The surface covered by the binder is a patch of helices and a connecting loop on a DUF3791 domain-containing protein from Eggerthellaceae. Tyrosines give it broad aromatic faces, several glutamates and aspartates make it acidic, and a short loop exposes backbone that can accept or donate hydrogen bonds. The binder is an antibody Fv, with one heavy and one light variable domain. Every structure and every outcome described here was calculated by computer; none was measured in a laboratory.

Target sequence: MSEIERRKIDFSVFLLHRLSDRFERPAAHLYRELEPAKVFEGYVIPYYDVLHTLGEEYLVEDVIAYARNRGVML

Starting binder, heavy and light chains: VH: EVQLVESGGGLVQPGGSLRLSCAASGFNFSRSYIHWVRQSPGKGLEWVARIYVGFDIIRYADSVKGRFTISADTSKNTAYLQMNSLRAEDTAIYYCSRRDVSAGGALGYWGQGTLVTVSS VL: DIQMTQSPILLSASVGDRVTITCRASQDISNNLAWYQQRTNGSPRLLIYSASSLQSGVPSRFSGSRSGTDFTLTISSLQPEDIADYYCQQIWSSAFTFGAGTKVEIK

A model of the two together, with the target as the first chain:
Amino acid sequence: MSEIERRKIDFSVFLLHRLSDRFERPAAHLYRELEPAKVFEGYVIPYYDVLHTLGEEYLVEDVIAYARNRGVML
Amino acid sequence: EVQLVESGGGLVQPGGSLRLSCAASGFNFSRSYIHWVRQSPGKGLEWVARIYVGFDIIRYADSVKGRFTISADTSKNTAYLQMNSLRAEDTAIYYCSRRDVSAGGALGYWGQGTLVTVSS
Amino acid sequence: DIQMTQSPILLSASVGDRVTITCRASQDISNNLAWYQQRTNGSPRLLIYSASSLQSGVPSRFSGSRSGTDFTLTISSLQPEDIADYYCQQIWSSAFTFGAGTKVEIK
Repeated sequence: MSEIERRKIDFSVFLLHRLSDRFERPAAHLYRELEPAKVFEGYVIPYYDVLHTLGEEYLVEDVIAYARNRGVML
Repeated sequence: EVQLVESGGGLVQPGGSLRLSCAASGFNFSRSYIHWVRQSPGKGLEWVARIYVGFDIIRYADSVKGRFTISADTSKNTAYLQMNSLRAEDTAIYYCSRRDVSAGGALGYWGQGTLVTVSS
Repeated sequence: DIQMTQSPILLSASVGDRVTITCRASQDISNNLAWYQQRTNGSPRLLIYSASSLQSGVPSRFSGSRSGTDFTLTISSLQPEDIADYYCQQIWSSAFTFGAGTKVEIK
């Protein structure tokens, strides 16, 4: 596994736990709700270079907006 | 070279409407956050709105929410600010700015600004 | 919203003086703080990002520091071309906020 791939995975795990804290729901359950909209594999991971420098609150709000635009009921 | 050029400013009556444009070049527009920031004459800077262009992820300042609409047209590399129900306090120089990933996400690129005057 | 309390509002100093401008954030923002310069009739120009990192092309007499929620912009030796307004900005939250600004002038 490359270092950049590791950073993308770590970033995704970090973000998932912030979402878990925000919605007070288990991370595994949130991941399954986000998966059909490809939130991680279609947005967070491919756009890591843009997203990882956002402030934490900004990042969480942008990812929530992305998911809601794709029909995820959060 | 990154360039941002604002246009569309002018004089408008209270309650009127105006559309600002921000023509962009020299970067990947669809992967960019574009911001509008305004400055009243003799006063400080105020963030107005932003858009993540490729995904239409949008946020507004509370002072303009419901009256202003930010949008982008990737075929023209241009962002827009539609301003409706204008008030005297909206009088300002309006800048468009681009988030700079290599500068920790700060606003590293700014246009020259376009003046909007709202007066009866 | 996160409030940025910037001081002083007006700073008069002589060429060669060390000048210091401060901003206080109303909550923890980590190092998500930028400093901008704006000369008369000019657009804002990024000076410092991530609280202490110098933007490319900015003279080394500019520096930034952080202590908790207190942030400082320092000009080690004021030059005539540094006459400008200076603003801090937080980028921690999605609703960016700026400090009220500091006008720097030569006395």

Residues are numbered sequentially along each chain, not by an antibody numbering scheme. In the starting model, heavy R31 and Y33 (CDR-H1) lay over target Y47, D49, V50, L54, Y58 and D62. The CDR-H2 residues R50, Y52, F55, I57 and R59 ran across target Y43, Y47, Y58, Y66 and the acids E61 and D62. Heavy R99 (CDR-H3) reached the target loop at V50, T53 and L54, while light W92, S93, S94 and F96 (CDR-L3) covered E56, E57, Y58 and E61. Each design below was compared with the best one so far, called the template.

## Design 1: heavy R99→E

This mutation fell in CDR-H3. In the template, R99 hydrogen-bonded to the backbone of target V50 and T53 and to the T53 side chain, and it packed against L54. With glutamate there, the design underperformed the template in silico, by a plain margin, and the template stayed as it was. The model gave no trustworthy placement for E99, so its contacts cannot be read. A likely reason is the reversal of charge on a target surface already rich in acids.

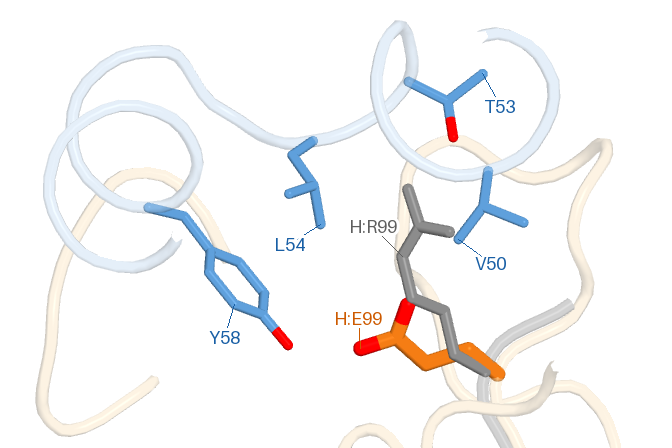
Close-up of heavy R99→E near target V50, T53, L54 and Y58, with the old side chain gray, the new one orange and the target's residues blue; the variant is laid onto the earlier design's pose. These views use one predicted model apiece and draw its polar contacts as dashes; the description keeps to bonds found in a majority of the models.

## Design 2: heavy I57→R

I57 sits in CDR-H2, where its side chain packed against target Y43, D62 and Y66. Replacing it with arginine gave a design that underperformed by a large margin in silico, so I57 was kept. Again, the new side chain could not be placed with confidence. Perhaps a long, charged group suited a spot between two tyrosines poorly, even with an acid nearby.

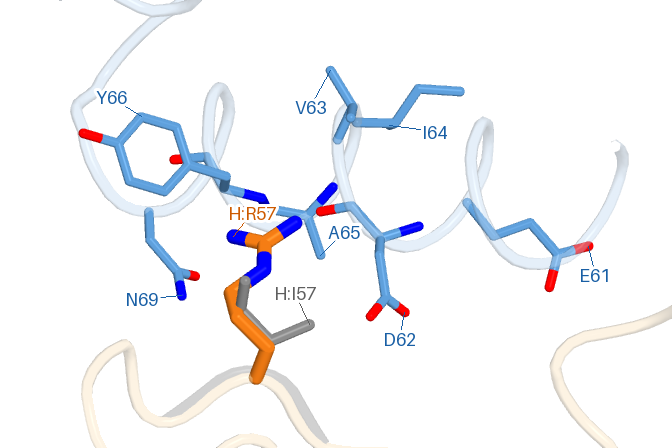
Heavy I57→R laid onto the earlier design's pose, with target E61, D62, V63, I64, A65, Y66 and N69.

## Design 3: heavy Y52→F

This CDR-H2 mutation removed only a hydroxyl group. Y52 had packed on target Y43 and V50. The phenylalanine design outperformed the template in silico by a large margin and became the new template, carrying F52 forward. F52 now packed on Y47, and heavy R31 gained a hydrogen bond to the backbone of P46. The purely hydrophobic ring may have suited this aromatic surface better than one with a polar tip.

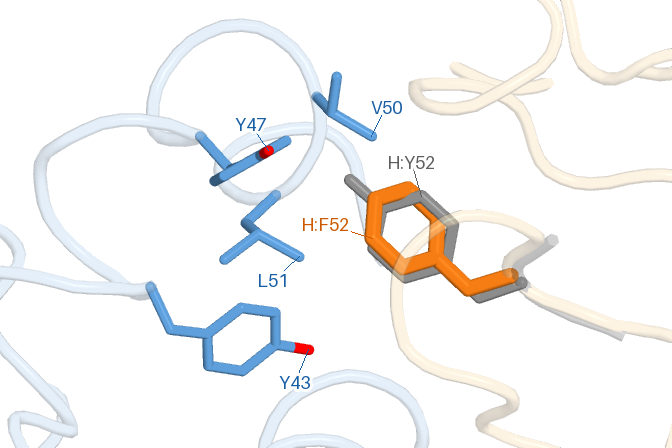
Heavy Y52→F beside target Y43, Y47, V50 and L51.

## Design 4: heavy R59→P and G105→E

Two mutations came together. In the template, R59 at the end of CDR-H2 packed on target E61 and hydrogen-bonded to its backbone, while G105 in CDR-H3 lightly grazed T53. The pair underperformed heavily in silico, and both original residues were retained. Neither new side chain had a reliable position. Proline cannot supply the positive charge that arginine offered next to E61, but the shares of the two mutations cannot be separated.

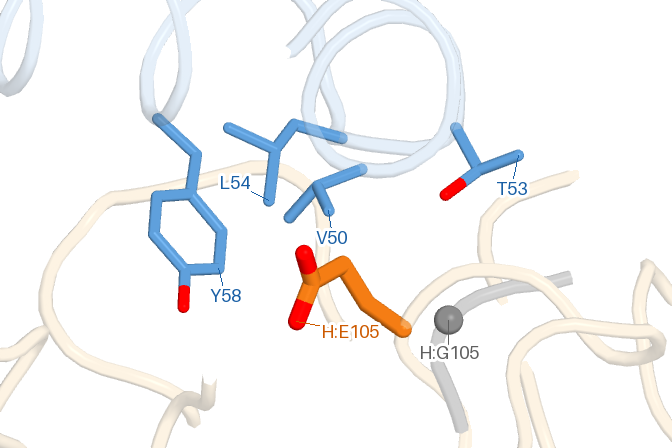
Heavy G105→E laid onto the earlier design's pose, near target V50, T53, L54 and Y58.

## Design 5: light S94→G

S94, in CDR-L3, packed on target E61. Glycine removed its side chain altogether. In silico the design performed about level with the template, which was left unchanged. G94 made a hydrogen bond to E61 through its own backbone, which might have offset the lost packing.

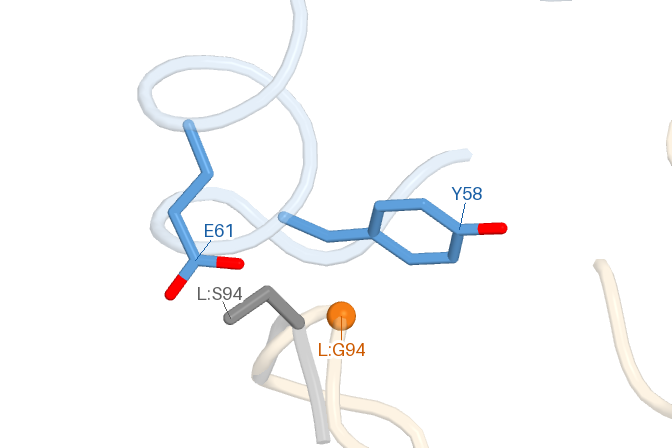
Light S94→G near target Y58 and E61.

## Design 6: heavy R31→F and light S94→M

Here one mutation fell in CDR-H1 and one in CDR-L3. R31 packed on target Y47, formed a salt bridge with D49 and hydrogen-bonded to the P46 backbone; S94 packed on E61. Together the mutations underperformed by a wide margin in silico, and neither was carried forward. F31 kept only the Y47 packing, whereas M94 packed on both Y58 and E61. Heavy F52 shifted its packing from Y47 to V50. The lost charge pairing with D49 is a plausible cause, though this design alone could not isolate it.

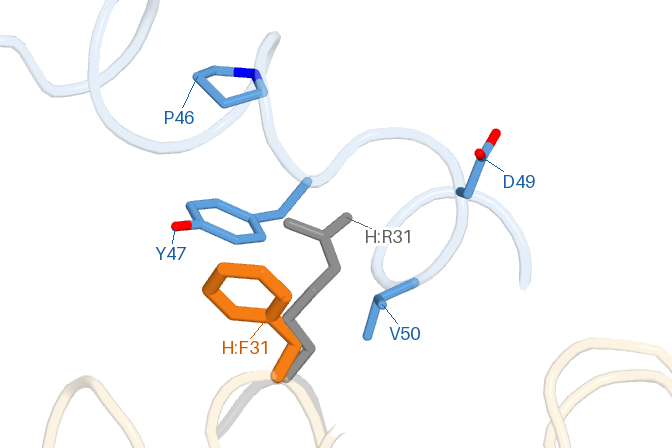
Heavy R31→F near target P46, Y47, D49 and V50.

## Design 7: heavy I57→M and R99→Y

I57 packed on target Y43, D62 and Y66, and R99 held the V50, T53 and L54 stretch through hydrogen bonds and packing. The double mutation fell far short of the template in silico, which therefore kept I57 and R99. M57 packed on Y43, A65 and Y66. Y99 packed on V50 and L54 and hydrogen-bonded to T53 and to the L54 backbone, while light S94 lost its packing on E61. Both new residues were well engaged, so the contacts do not explain the size of the drop, nor which mutation caused it.

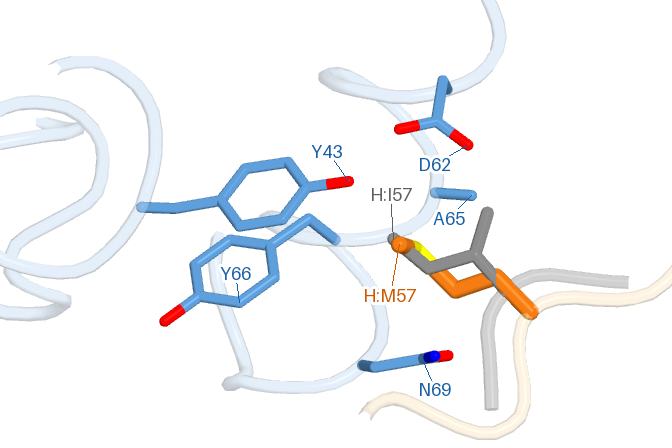
Heavy I57→M near target Y43, D62, A65, Y66 and N69.

## Design 8: heavy R50→M

R50, at the start of CDR-H2, packed on and hydrogen-bonded to target Y58 and formed a salt bridge with D62. Methionine kept some length but no charge. The design strongly underperformed in silico, and R50 remained. M50 still packed on Y58, but the hydrogen bond and salt bridge were gone; F52 also lost Y47, and light S94 lost E61. Leaving D62 without its positive partner probably mattered.

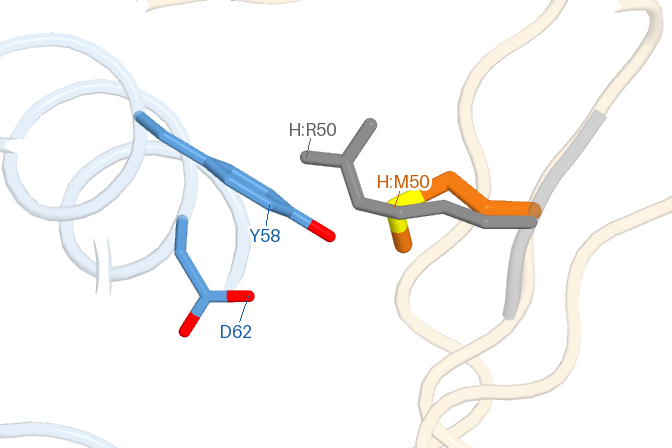
Heavy R50→M near target Y58 and D62.

## Design 9: heavy R59→L

This mutation tested position 59 by itself. R59 packed on target E61 and hydrogen-bonded to its backbone. With leucine, the design was predicted to underperform, plainly but not drastically, and R59 stayed in the template. L59 found no lasting contact with the target, and light S94 lost its packing on E61. A greasy side chain probably had little to offer an acidic neighbor.

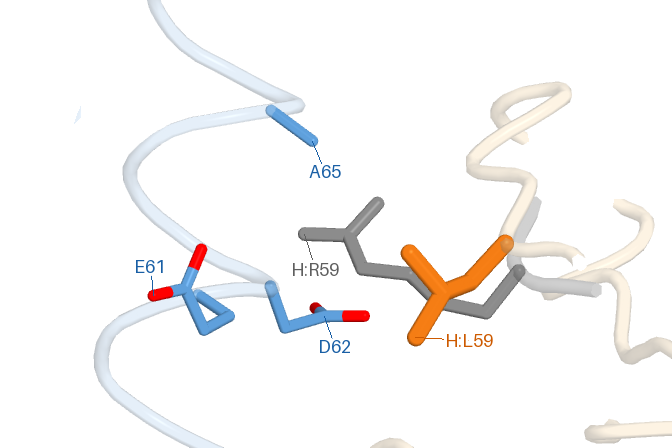
Heavy R59→L near target E61, D62 and A65.

## Design 10: heavy R31→K and G105→D

R31 contacted target P46, Y47 and D49 as before, and G105 only skimmed T53. In silico, the combined design underperformed the template by a large margin, and both mutations were dropped. K31 kept the Y47 packing and the D49 salt bridge but not the bond to the P46 backbone. D105 gained hydrogen bonds to T53 and the L54 backbone, and packed on both residues. Elsewhere, F52 and R99 gained packing on V50, while Y33 lost V50 and L54, and R99 lost its bond to the T53 backbone. These mixed changes do not account clearly for so large a fall.

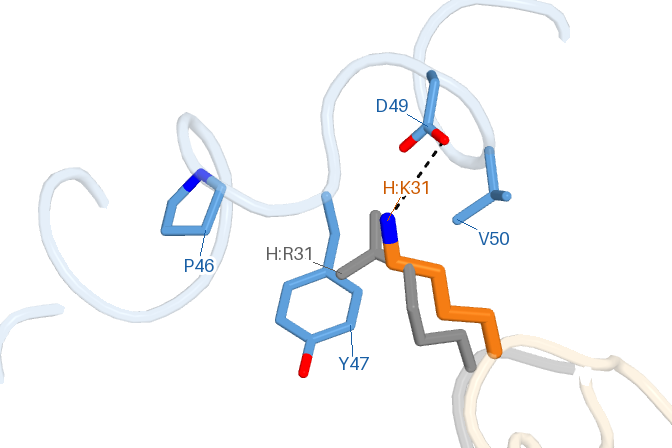
Heavy R31→K near target P46, Y47, D49 and V50.

## Design 11: heavy G54→A and V101→T

G54 in CDR-H2 had no lasting target contact, and V101 in CDR-H3 lightly touched D49, V50 and T53. The pair outperformed the template in silico by a plain margin, so A54 and T101 joined F52 in the new template. A54 packed on Y47, while T101 touched the same residues as lightly as valine had. Light W92 gained a hydrogen bond to E57, and light S94 lost its packing on E61. The added methyl group on Y47 may have helped, but the two mutations were never separated.

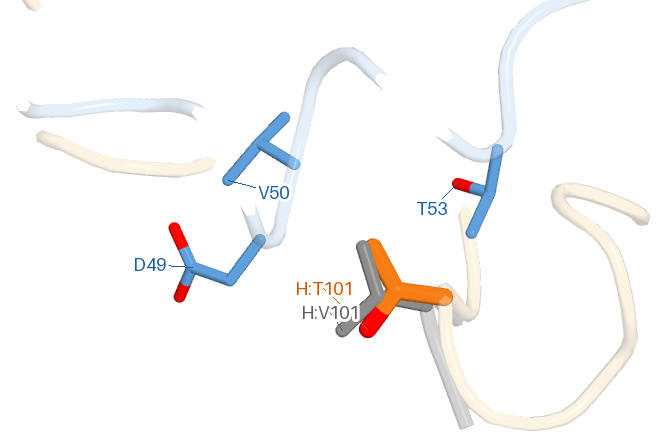
Heavy V101→T near target D49, V50 and T53.

## Design 12: heavy R31→F

This design isolated a mutation seen earlier in a pair. R31 still packed on target Y47, paired with D49 and hydrogen-bonded to the P46 backbone. Phenylalanine alone underperformed heavily in silico, and arginine was kept. F31 retained only Y47. A54 lost its packing on Y47, and light W92 lost both its packing on G55 and its hydrogen bond to E57. The uncharged ring could not replace arginine's pairing with D49, a likely reason for the drop.

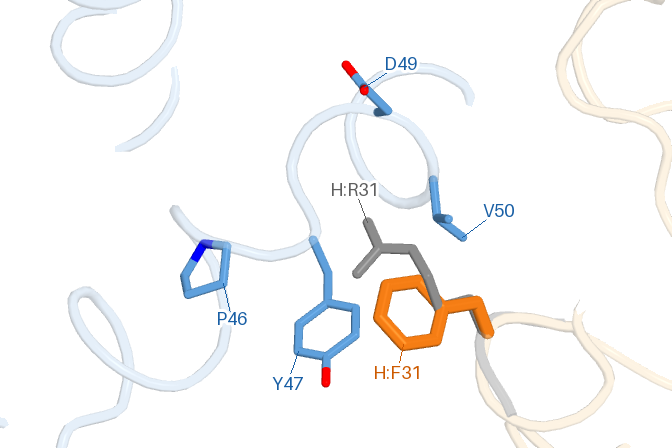
Heavy R31→F, made alone, near target P46, Y47, D49 and V50.

## Design 13: heavy R50→E and light S93→N

R50 bonded to target Y58 and D62, and light S93 packed on E57. This double mutation was predicted to underperform by a plain margin, and neither part was adopted. E50 kept its packing and hydrogen bond to Y58 but lost the salt bridge with D62. N93 made only light contact with E57, Y58 and E61. Y33 gained a hydrogen bond to Y43, but I57 lost D62, and R99 lost its bonds to the V50 and T53 backbones. Placing an acid near D62 probably caused repulsion, although the contribution of N93 is unknown.

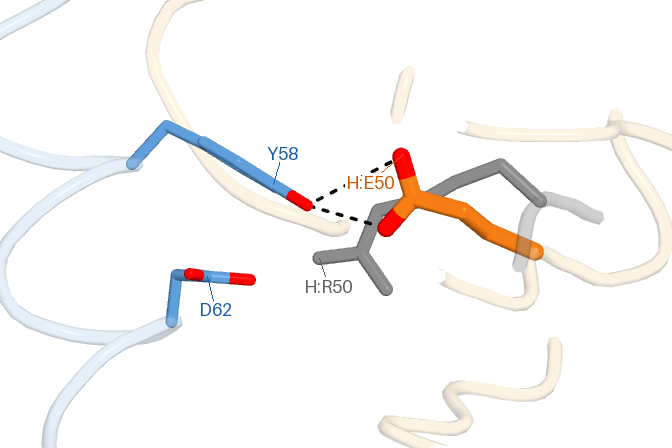
Heavy R50→E near target Y58 and D62.

## Design 14: heavy F52→N

By now F52 packed on target Y43, Y47 and V50. Asparagine put a small polar group in its place. The result underperformed in silico by a large margin, leaving F52 in the template. N52 made a hydrogen bond to Y43 but no longer packed on any of the three. Light S94 regained E61, while Y33 lost L54, A54 lost Y47 and R99 lost its packing on T53. One new polar contact seemingly could not repay the lost aromatic surface.

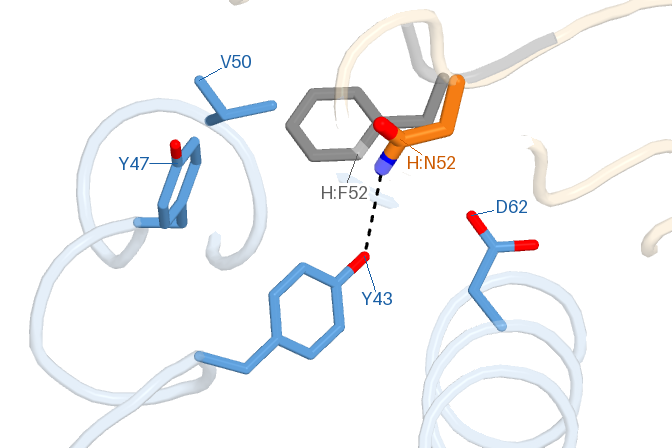
Heavy F52→N near target Y43, Y47, V50 and D62.

## Design 15: heavy I57→P

I57 packed on target Y43, D62 and Y66. Its replacement by proline was also apolar, but more compact and rigid. In silico the design trailed the template badly, and I57 was retained. P57 made only glancing contact with Y43, D62, A65 and N69, and light W92 lost its packing on G55. The smaller side chain probably filled the site less well.

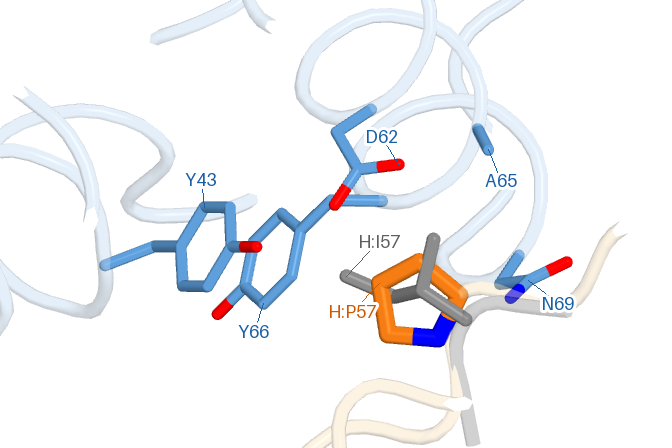
Heavy I57→P near target Y43, D62, A65, Y66 and N69.

## Design 16: heavy I57→H

The same isoleucine, with the same three neighbors, was next changed to histidine. Its design underperformed by a large margin in silico, and the template again kept I57. H57 hydrogen-bonded to Y43 and D62 and packed on Y43, D62, A65 and Y66. Yet R50 lost its salt bridge with D62, A54 lost Y47, and W92 lost G55. The polar newcomer may have competed with R50 for D62, which would explain why more local contacts did not help.

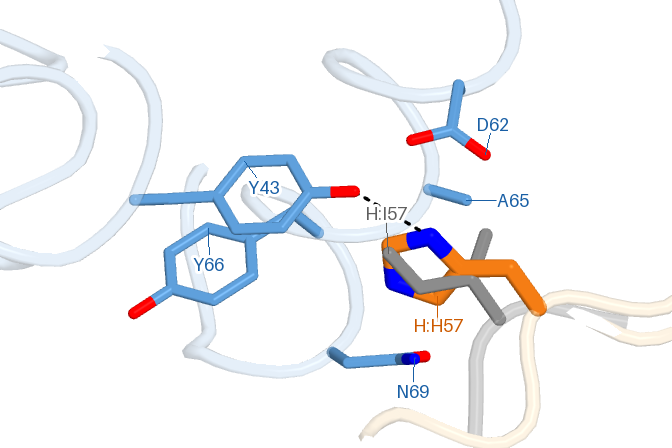
Heavy I57→H near target Y43, D62, A65, Y66 and N69.

## Design 17: light I91→S

I91, in CDR-L3, had only slight contact with target G55 and Y58. Serine made it smaller and polar. The design outperformed the template in silico by a plain margin, and S91 was added to F52, A54 and T101. S91 touched the same two residues just as lightly. Neighboring W92 gained a backbone-to-backbone hydrogen bond with E57 but lost its packing on G55, and heavy R99 lost its packing on T53. The direct contacts barely changed, so the cause of the gain remains uncertain.

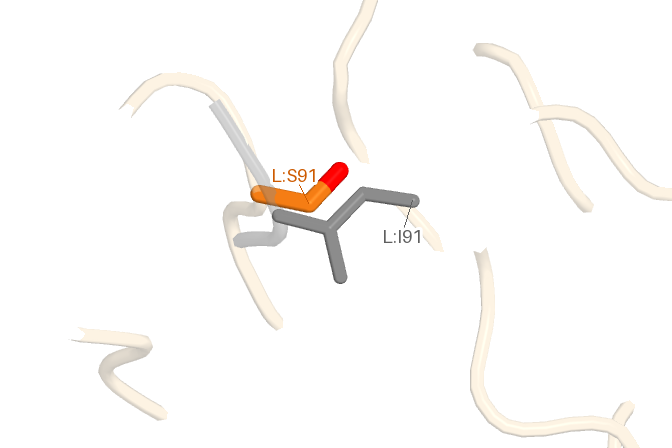
Light I91→S, with no target residue close enough to be drawn.

## Design 18: heavy F55→D

F55, in CDR-H2, packed on target Y43, Y47 and Y66. Aspartate replaced its ring with a short, charged group. The design underperformed heavily in silico, and F55 was kept. D55 still packed on Y43 and Y66 but lost Y47. A small acid probably made a poor substitute for an aromatic ring among three tyrosines.

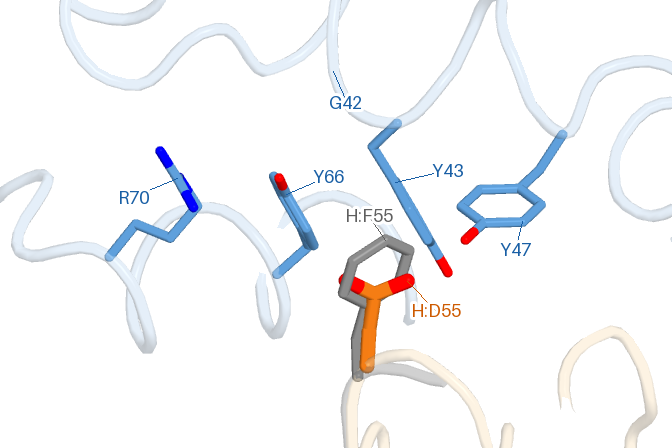
Heavy F55→D near target G42, Y43, Y47, Y66 and R70.

## The final design and its lessons

The best design was the template left after design 17, with heavy Y52→F, G54→A and V101→T and light I91→S. It outperformed the starting binder in silico by a large margin.

Final binder, heavy and light chains: VH: EVQLVESGGGLVQPGGSLRLSCAASGFNFSRSYIHWVRQSPGKGLEWVARIFVAFDIIRYADSVKGRFTISADTSKNTAYLQMNSLRAEDTAIYYCSRRDTSAGGALGYWGQGTLVTVSS VL: DIQMTQSPILLSASVGDRVTITCRASQDISNNLAWYQQRTNGSPRLLIYSASSLQSGVPSRFSGSRSGTDFTLTISSLQPEDIADYYCQQSWSSAFTFGAGTKVEIK

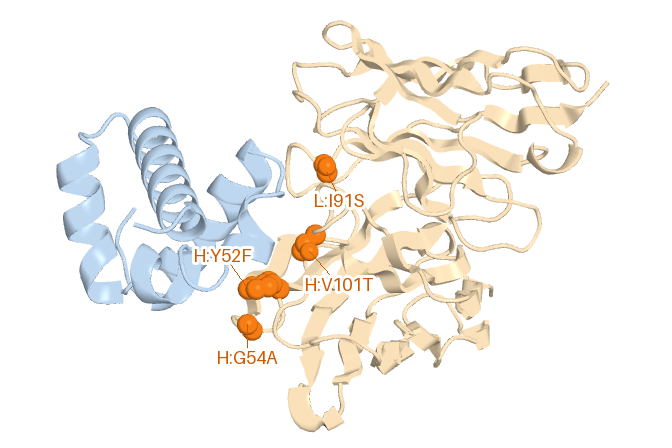
The whole final complex, with the target pale blue, the binder pale orange and the side chains that differ from the start shown as orange spheres.

The predictions favor a heavy chain that matches aromatic surface with hydrophobic groups and acidic surface with positive charge. At heavy 52, facing target Y43, Y47 and V50, they favor phenylalanine over both tyrosine and asparagine. At 55 they favor an aromatic ring over an acid. At 57, between Y43, D62 and Y66, they favor isoleucine: arginine, proline and histidine each fared far worse alone, while methionine was tried only beside another mutation.

Arginine is favored at heavy 31, near D49, and at heavy 50, near D62; removing the charge at either position was costly. Lysine at 31 and glutamate at 50 also did poorly, but only in pairs. Arginine is likewise favored at 59, beside E61, and at 99, along the V50 to L54 stretch, where glutamate did worse. Acids at heavy 105 appeared only in losing pairs, so their own effect is unknown.

The light chain's edge seems more forgiving. Glycine replaced S94 at little predicted cost, and serine at 91 was favored despite its slight contacts. The benefit of A54 and T101 belongs to the pair until each is tested alone. Above all, the predictions advise against putting acids or small polar groups where the binder meets the tyrosines, and against judging a mutation by its number of new contacts, since several well-connected replacements still fared far worse.